The surface covered by this minibinder is a largely hydrophobic, mostly helical stretch of DNA phosphorothioation-associated protein 4 from Cyanophyceae, bordered by loops and charged side chains. All structures and outcomes described here are computed, and none comes from a binding experiment.

Target sequence: MADIRVKVAKDKADLVKALKAGEGSTGPFNTYAEIVTFGAAFGFSKGKRVPFDQASRRDPDPIPGDQFKNRGLMDLIAVVATKDPKVLQNSEEAIQAKAKIFEEYANGGFEILEKQLVGVTDTSQQILLLVKSSTISFDSEDLDILDFL

Starting binder: DELYEKLLEMIKEMEEELGGDEEEIEILEEMKEMAEYMIETGSFDEKAAKKIASKFVDVIFFMFEKKIKKKLIKKLKK

The two are predicted to dock like this:
């Protein structure tokens, strides 16, 4: 069950490296798994899912599924995207579908992020601003949805 | 019904992972209420699933906001 590997699009590898804290980088995230989780959440919140043909192979490597702490997000996104609860099964086919959906939403989120980070050297502050604006845009439409429950 | 039980289990796991901040707990409790409502009505609802996923996204954003704010506060204390 720990065979899920989530890939980063090759053309987003430099962005993802810049967002990671470590050797000469001041990014806000501690692991590639956190970056991909944020990217997928951000892309999903904006409704942007972008397939890619070429994945990063070396930096970042495909990320093992056991490095993700918020696996519920991957499951929920997959159910919404497929409209099919079979995606939650432990079959190899279902596991691969979840990973593909997650990485494609992350790619969509990264596409938006790279445009908003052009020329930015302190990504921590910029990411904080983006997070705050995303939660603000949640209010009015979500309240309408709640009324119909 | 099986899907809704899996959703509730996932929410319980998130409570253990996030644990502590009252705002995070309130969001998780709202998600539990919506999942229980779907189970009580006995139907899978795409709209409800989107709502739960959106709330989970908000929990993720809130978690990262807190982590980043803590790093920035440390910088300001110098």
């Amino acid at each position: 069950m720990a065979d899920i590997r989530v890939k980063v699009a090759k053309d987003k590898a430099d962005l993802v490296k810049a967002l990671k804290a470590g050797e000469g980088s001041t990014g806000p995230f501690n692991t590639y798994a956190e970056i991909v989780t944020f990217g997928a959440a951000f892309g999903f919140s904006k409704g942007k899912r972008v397939p890619f043909d070429q994945a990063s192979r070396r930096d970042p490597d495909p990320i093992p599924g056991d490095q993700f702490k918020n696996r519920g997000l991957m499951d929920l996104i997959a159910v919404v995207a497929t409209k099919d609860p079979k995606v939650l099964q432990n079959s190899e086919e279902a596991i691969q579908a979840k990973a593909k959906i997650f990485e494609e939403y992350a790619n969509g989120g990264f596409e938006i992020l790279e445009k908003q980070l052009v020329g930015v050297t302190d990504t921590s502050q910029q990411i904080l601003l983006l997070v705050k604006s995303s939660t603000i845009s949640f209010d009015s439409e979500d309240l309408d949805i709640l009324d119909f429950l | 019904d099986e899907l809704y039980e899996k959703l509730l289990e996932m929410i319980k796991e998130m409570e253990e992972e996030l644990g502590g901040d009252e705002e995070e707990i309130e969001i998780l409790e709202e998600m539990k209420e919506m999942a229980e409502y779907m189970i009580e009505t006995g139907s899978f609802d795409e709209k409800a699933a989107k709502k739960i996923a959106s709330k989970f996204v908000d929990v993720i954003f809130f978690m990262f906001e807190k982590k980043i704010k803590k790093k920035l506060i440390k910088k300001l204390k110098k």

The binder's first helix lies against the target's L76, P85 and L88. Its long third helix runs from the target's K83, past F38 and F42, to the loop around P28. Substitutions are always in the binder, and each design is built on and compared with the reference, the best design so far.

The first design, E17Q, leaves the modelled interface about as good as before. Glutamate and glutamine both only graze the target's K69 and N70, so removing the charge at this peripheral site seems to matter little. The starting binder remains the reference.

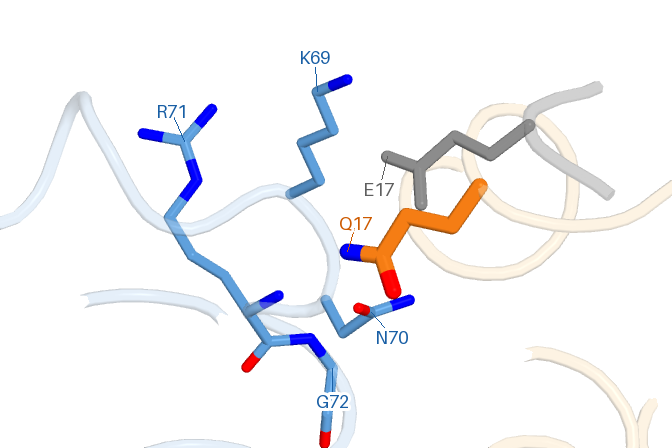
E17Q near the target's K69, N70 and R71, with the old side chain gray, the new one orange and target residues blue. Throughout, dashed lines are the polar contacts of just the one model drawn; the text follows the consensus of the predictions, so the two can differ.

L3D + D58L is predicted to boost binding. In the first helix, D3 keeps the leucine's contact with the target's P85 but loses V79. In the third, L58 meets the target's T135 as well as F138. Replacing a carboxylate beside an aromatic ring with a hydrophobic group plausibly helps, though neither substitution is tested alone. Both enter the reference.

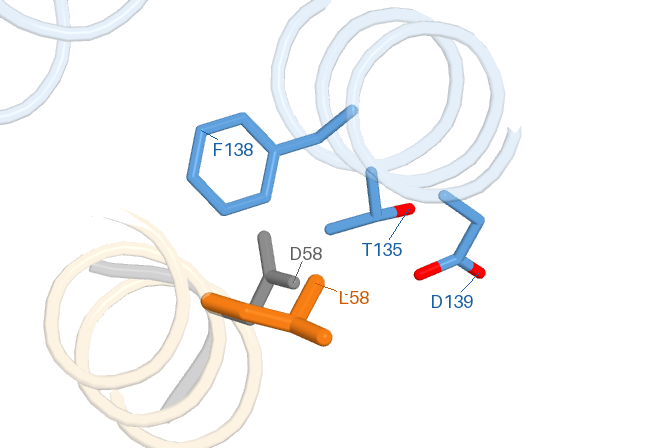
D58L beside the target's T135, F138 and D139.

M14L + A53Y is expected to hurt greatly, and no reliable binding arrangement emerges. In the reference, M14 rests against the target's G72 and L76, and A53 against its F44 and L76. Tyrosine may be too large for the alanine's space, or branched leucine may fit less well than flexible methionine. The pair is discarded.

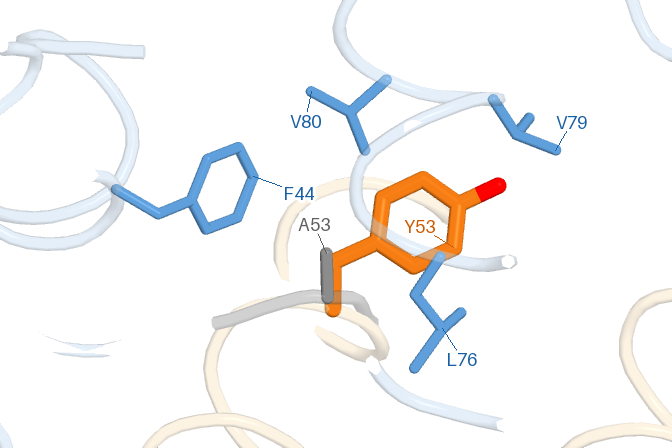
A53Y among the target's F44, L76, V79 and V80.

With F44E + F56W, the modelled interface deteriorates. The binder's F44, in a loop, covers the target's V79, K83 and P85, whereas glutamate finds no lasting partner. W56 touches the same target residues as F56, namely G72, L73 and L76. Lost loop packing is the more visible explanation, although the larger ring could also contribute. Neither change is kept.

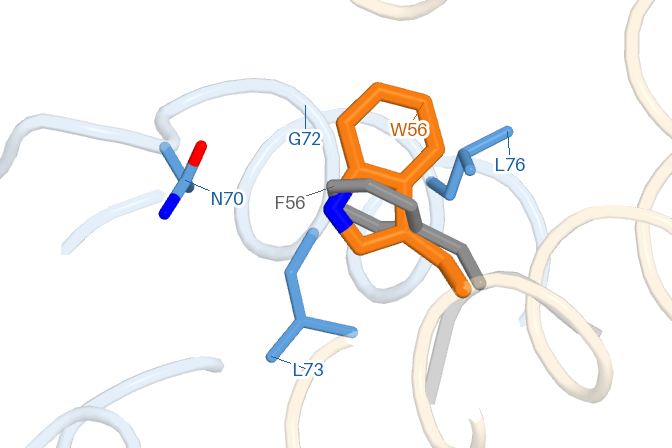
F56W beside the target's N70, G72, L73 and L76.

Y4L is expected to help, and it joins the reference. Leucine makes less contact with the target's P85 than tyrosine did, but the binder's D3 now hydrogen-bonds to the target's Q89, and its L7 reaches the target's L88. The smaller side chain may let the first helix settle more favorably.

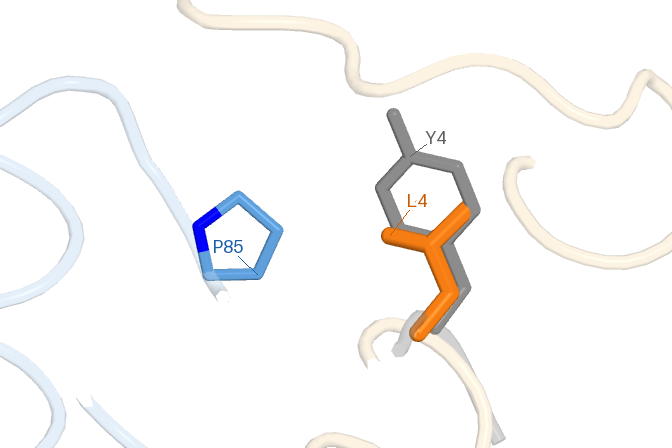
Y4L next to the target's P85.

The modelled interface improves with E17Q + E23R + I68F, and all three are carried forward. Q17 stays peripheral, and this substitution was neutral earlier. R23 has no stable partner, but it removes a negative charge near the target's D139. F68 retains the isoleucine's contacts with the target's P28 and L128 and adds F29, I127 and V131. Fuller hydrophobic packing and reduced repulsion are both plausible causes.

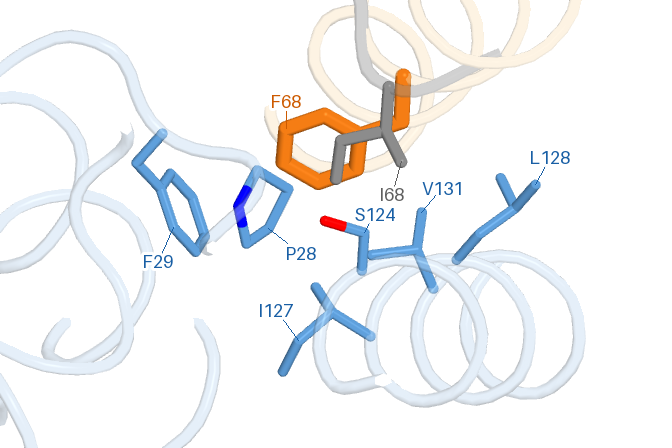
I68F among the target's P28, F29, I127, L128 and V131.

E46D + I52T is predicted to diminish binding sharply and is dropped. Position 46 still touches the target's K83, and position 52 its L76, so the contacts alone do not explain the loss. Aspartate has less reach than glutamate, and threonine puts a hydroxyl against a leucine, either of which could be costly.

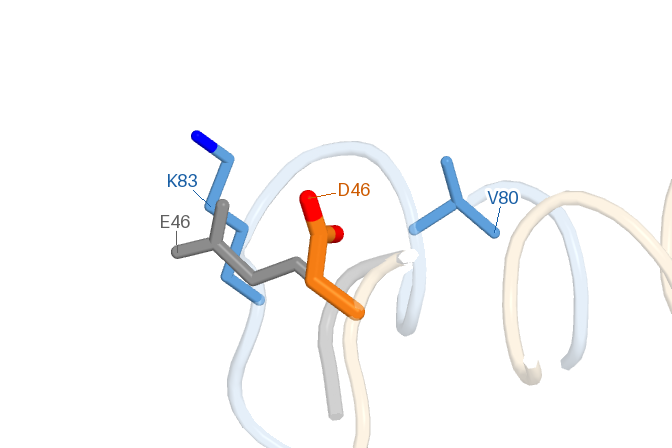
E46D near the target's V80 and K83.

K71E is expected neither to help nor to hurt, and the reference stands. The lysine hydrogen-bonds to the target's N30 and the backbone of P28, while glutamate makes no persistent contact. These bonds probably add little, as is common where water competes for the same groups.

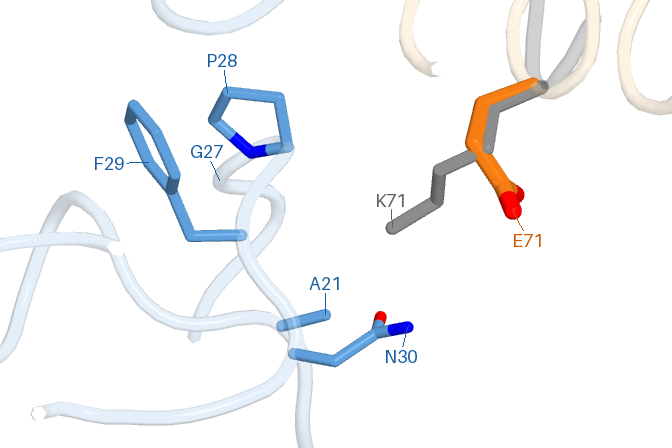
K71E beside the target's G27, P28, F29 and N30.

For K69Q + K71I, predicted binding is again essentially unchanged. Q69 lies against the target's L128 as the lysine did. I71 trades the hydrogen bonds for nonpolar contact with the target's P28, and the binder's L72 picks up the target's L128. This end of the helix appears permissive, and the reference is retained.

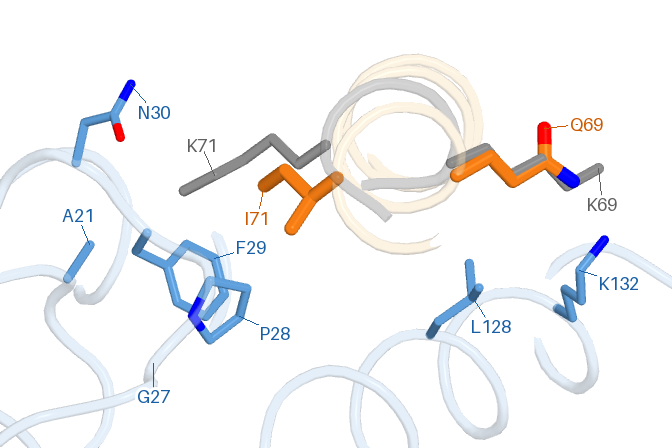
K69Q and K71I near the target's P28, N30, L128 and K132.

The modelled interface deteriorates severely with Q17R + I60R, so both are set aside. R17 only brushes the target's K69 and R71, though it brings positive charge near them. R60 loses the isoleucine's close contact with the target's N70, and the binder's F64 loses the target's E34. A long, charged side chain at 60 probably fits poorly, but arginine at 17 may share the cost.

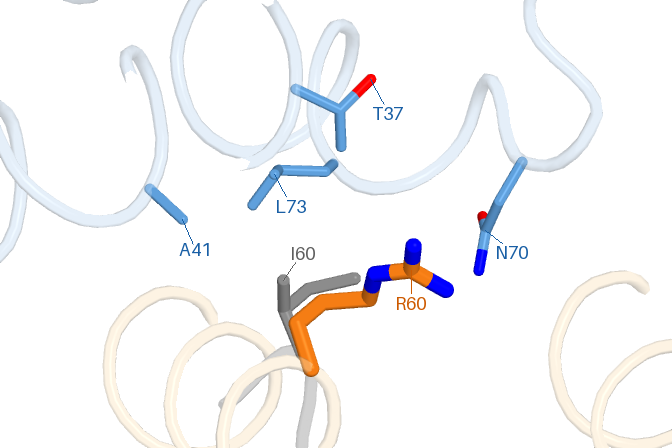
I60R among the target's T37, A41, N70 and L73.

M34L + K51L + S54D is predicted to boost binding and becomes the reference. Neither M34, in the second helix, nor K51, in the third, had a steady partner. Now L34 meets the target's I145 and F148, and L51 its D144 and F148, while D54 makes only glancing contact, like the serine before it. The binder's Y37 and A48 also reach that phenylalanine, and its E30 reaches the isoleucine. Together the changes appear to extend the hydrophobic interface over the target's C-terminal helix.

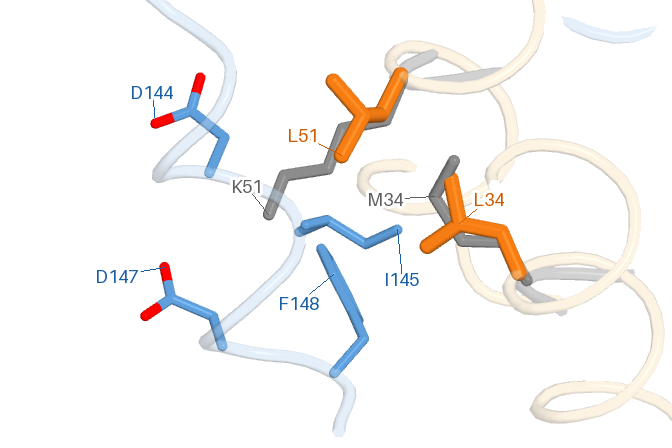
M34L and K51L beside the target's D144, I145 and F148.

F44L + F62R + F64K is expected to hurt badly. Of the target residues under the old ring, L44 keeps V79 but loses K83 and P85. R62 gives up the target's T135, and K64 forms a salt bridge with the target's E34 but loses F38. The binder shifts, and its D3 no longer bonds to the target's Q89. The new ion pair apparently cannot repay the lost aromatic packing, and the design is abandoned.

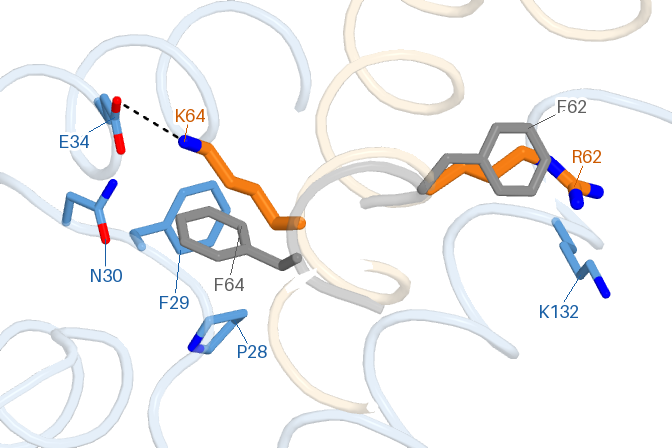
F62R and F64K with the target's P28, F29, E34 and K132, the old binder overlaid on the new pose.

F56Y + I60V + L72K makes no appreciable difference to predicted binding. Y56 preserves the ring's contacts and adds a hydrogen bond to the target's N70. V60 touches the target's L73 in place of N70, and K72 just skims its Q125. The new bond brings no net benefit in this combination, which is not adopted.

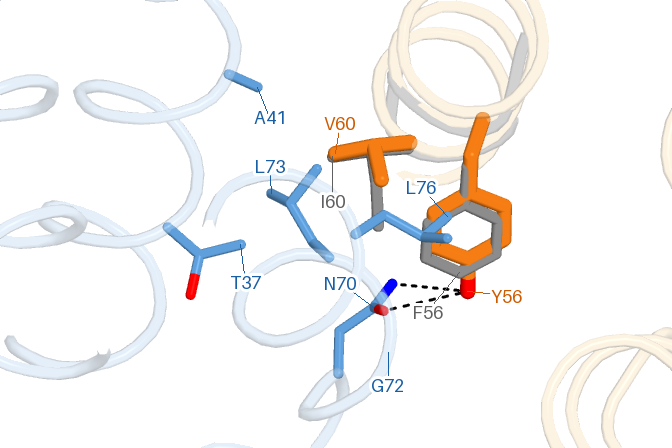
F56Y and I60V near the target's N70, G72, L73 and L76.

With E2P + I60V, the modelled interface holds steady and the reference stays. Position 2 has no consistent target contact as either residue. V60 gives up close contact with the target's N70 for light touches on T37, A41 and L73. Position 60 thus seems to tolerate a smaller hydrophobic side chain.

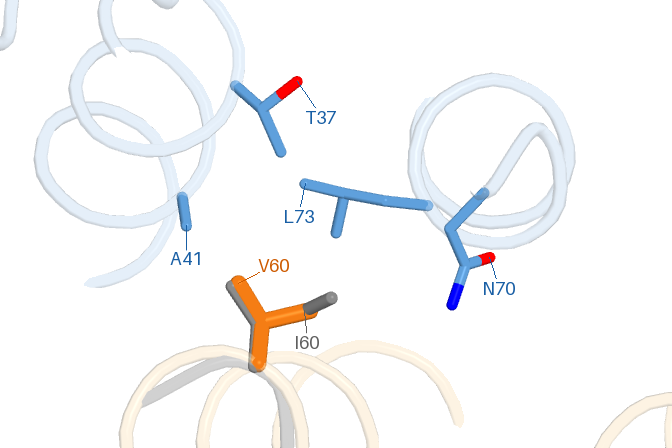
I60V among the target's T37, A41, N70 and L73.

M10I + L18V + F56Y is also predicted to leave binding about the same and is not kept. I10 retains the methionine's contacts with the target's D75, L76 and L88 and adds G72, while the binder's M14 loses the target's G72 and L76. Loop position 18 remains off the interface, and Y56 sits as phenylalanine did. Packing seems to be redistributed without gain.

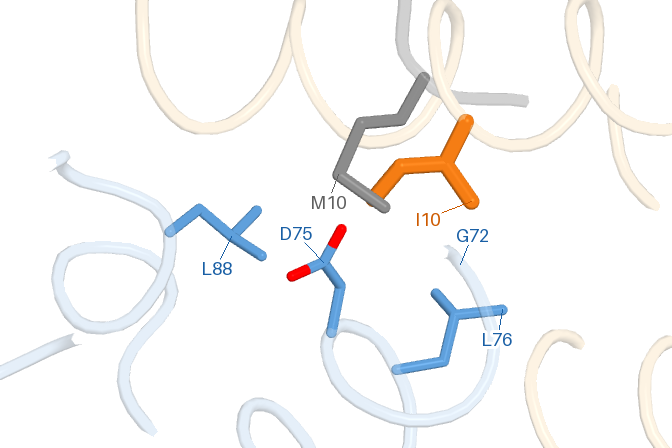
M10I beside the target's G72, D75, L76 and L88.

K47F + F61V + E65Q is predicted to diminish binding, leaving the reference in place. F47 loses the lysine's contact with the target's F148, and Q65 still meets the target's V131. F61 had nestled among the target's F38, A41, F42 and S134, whereas valine only skirts V131 and T135. Vacating that pocket is the likeliest cause, although it is not tested separately.

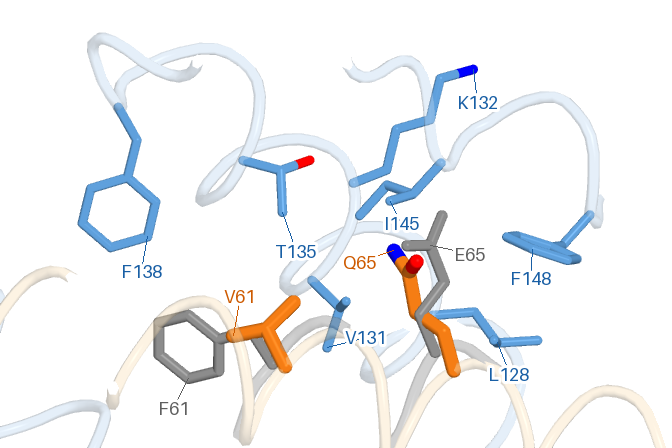
F61V and E65Q near the target's L128, V131, T135 and F138.

The modelled interface neither improves nor deteriorates with E33W + D54N + L58M. W33 spreads over the target's I145, F148 and L149, and N54 remains marginal, but M58 loses the target's T135 while keeping F138. Gains and losses may cancel, or each may be small. None is carried forward.

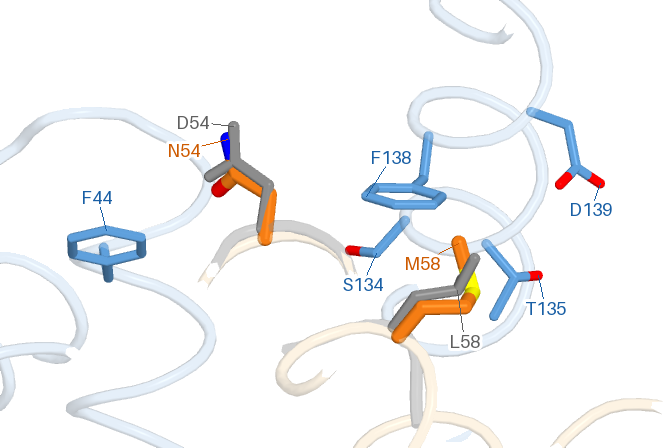
D54N and L58M near the target's F44, T135 and F138.

F56Y alone is expected to have little effect, and phenylalanine stays. Both rings contact the target's G72, L73 and L76, and the hydrogen bond seen earlier to its N70 does not recur. The hydroxyl appears to be tolerated without contributing.

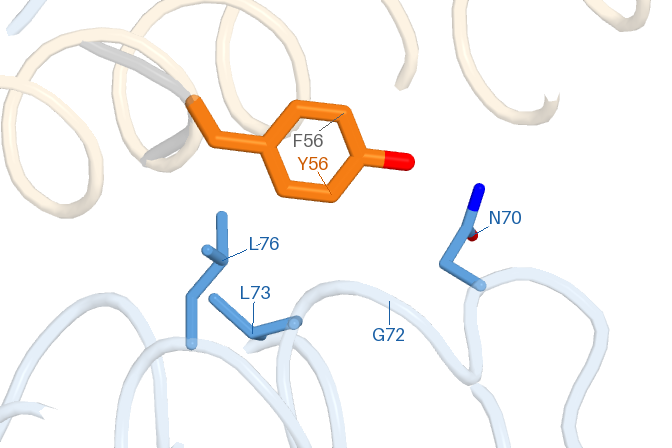
F56Y beside the target's N70, G72, L73 and L76.

The best design overall is the reference established by M34L + K51L + S54D, which also carries L3D + Y4L + E17Q + E23R + D58L + I68F. It is predicted to bind far better than the starting design, and its interface is modelled with confidence.

Final binder: DEDLEKLLEMIKEMEEQLGGDEREIEILEEMKELAEYMIETGSFDEKAAKLIADKFVLVIFFMFEKKFKKKLIKKLKK

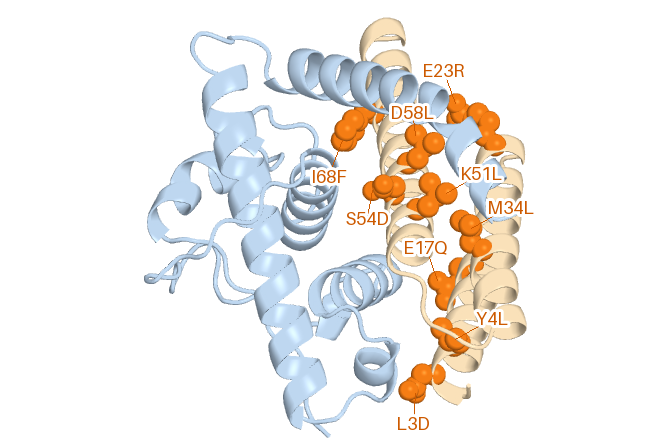
The final complex, with the target pale blue, the binder pale orange and side chains that differ from the start as orange spheres.

The predictions favor a continuous hydrophobic face along the binder's third helix. Phenylalanine suits position 61 in the target's F38 and F42 pocket, position 64 beside its F29 and F38, and position 68 between its P28 and L128. Position 56 takes phenylalanine or tyrosine over the target's L73 and L76, position 60 isoleucine or valine, and position 58 leucine or methionine against the target's F138. On the flanks, the models favor the binder's F44 over the target's V79 and P85, leucines at 34 and 51 around the target's F148, and leucine over tyrosine at 4. Many of these preferences are inferred from combined substitutions.

Peripheral polar contacts appear less decisive, since the hydrogen bonds at binder position 71 are dispensable. The changes to avoid are those seen in designs predicted to bind worse: charge at 44, 60, 62 or 64, smaller side chains at 44 or 61, and the pairs M14L + A53Y and E46D + I52T, which alter the packing around the target's L76.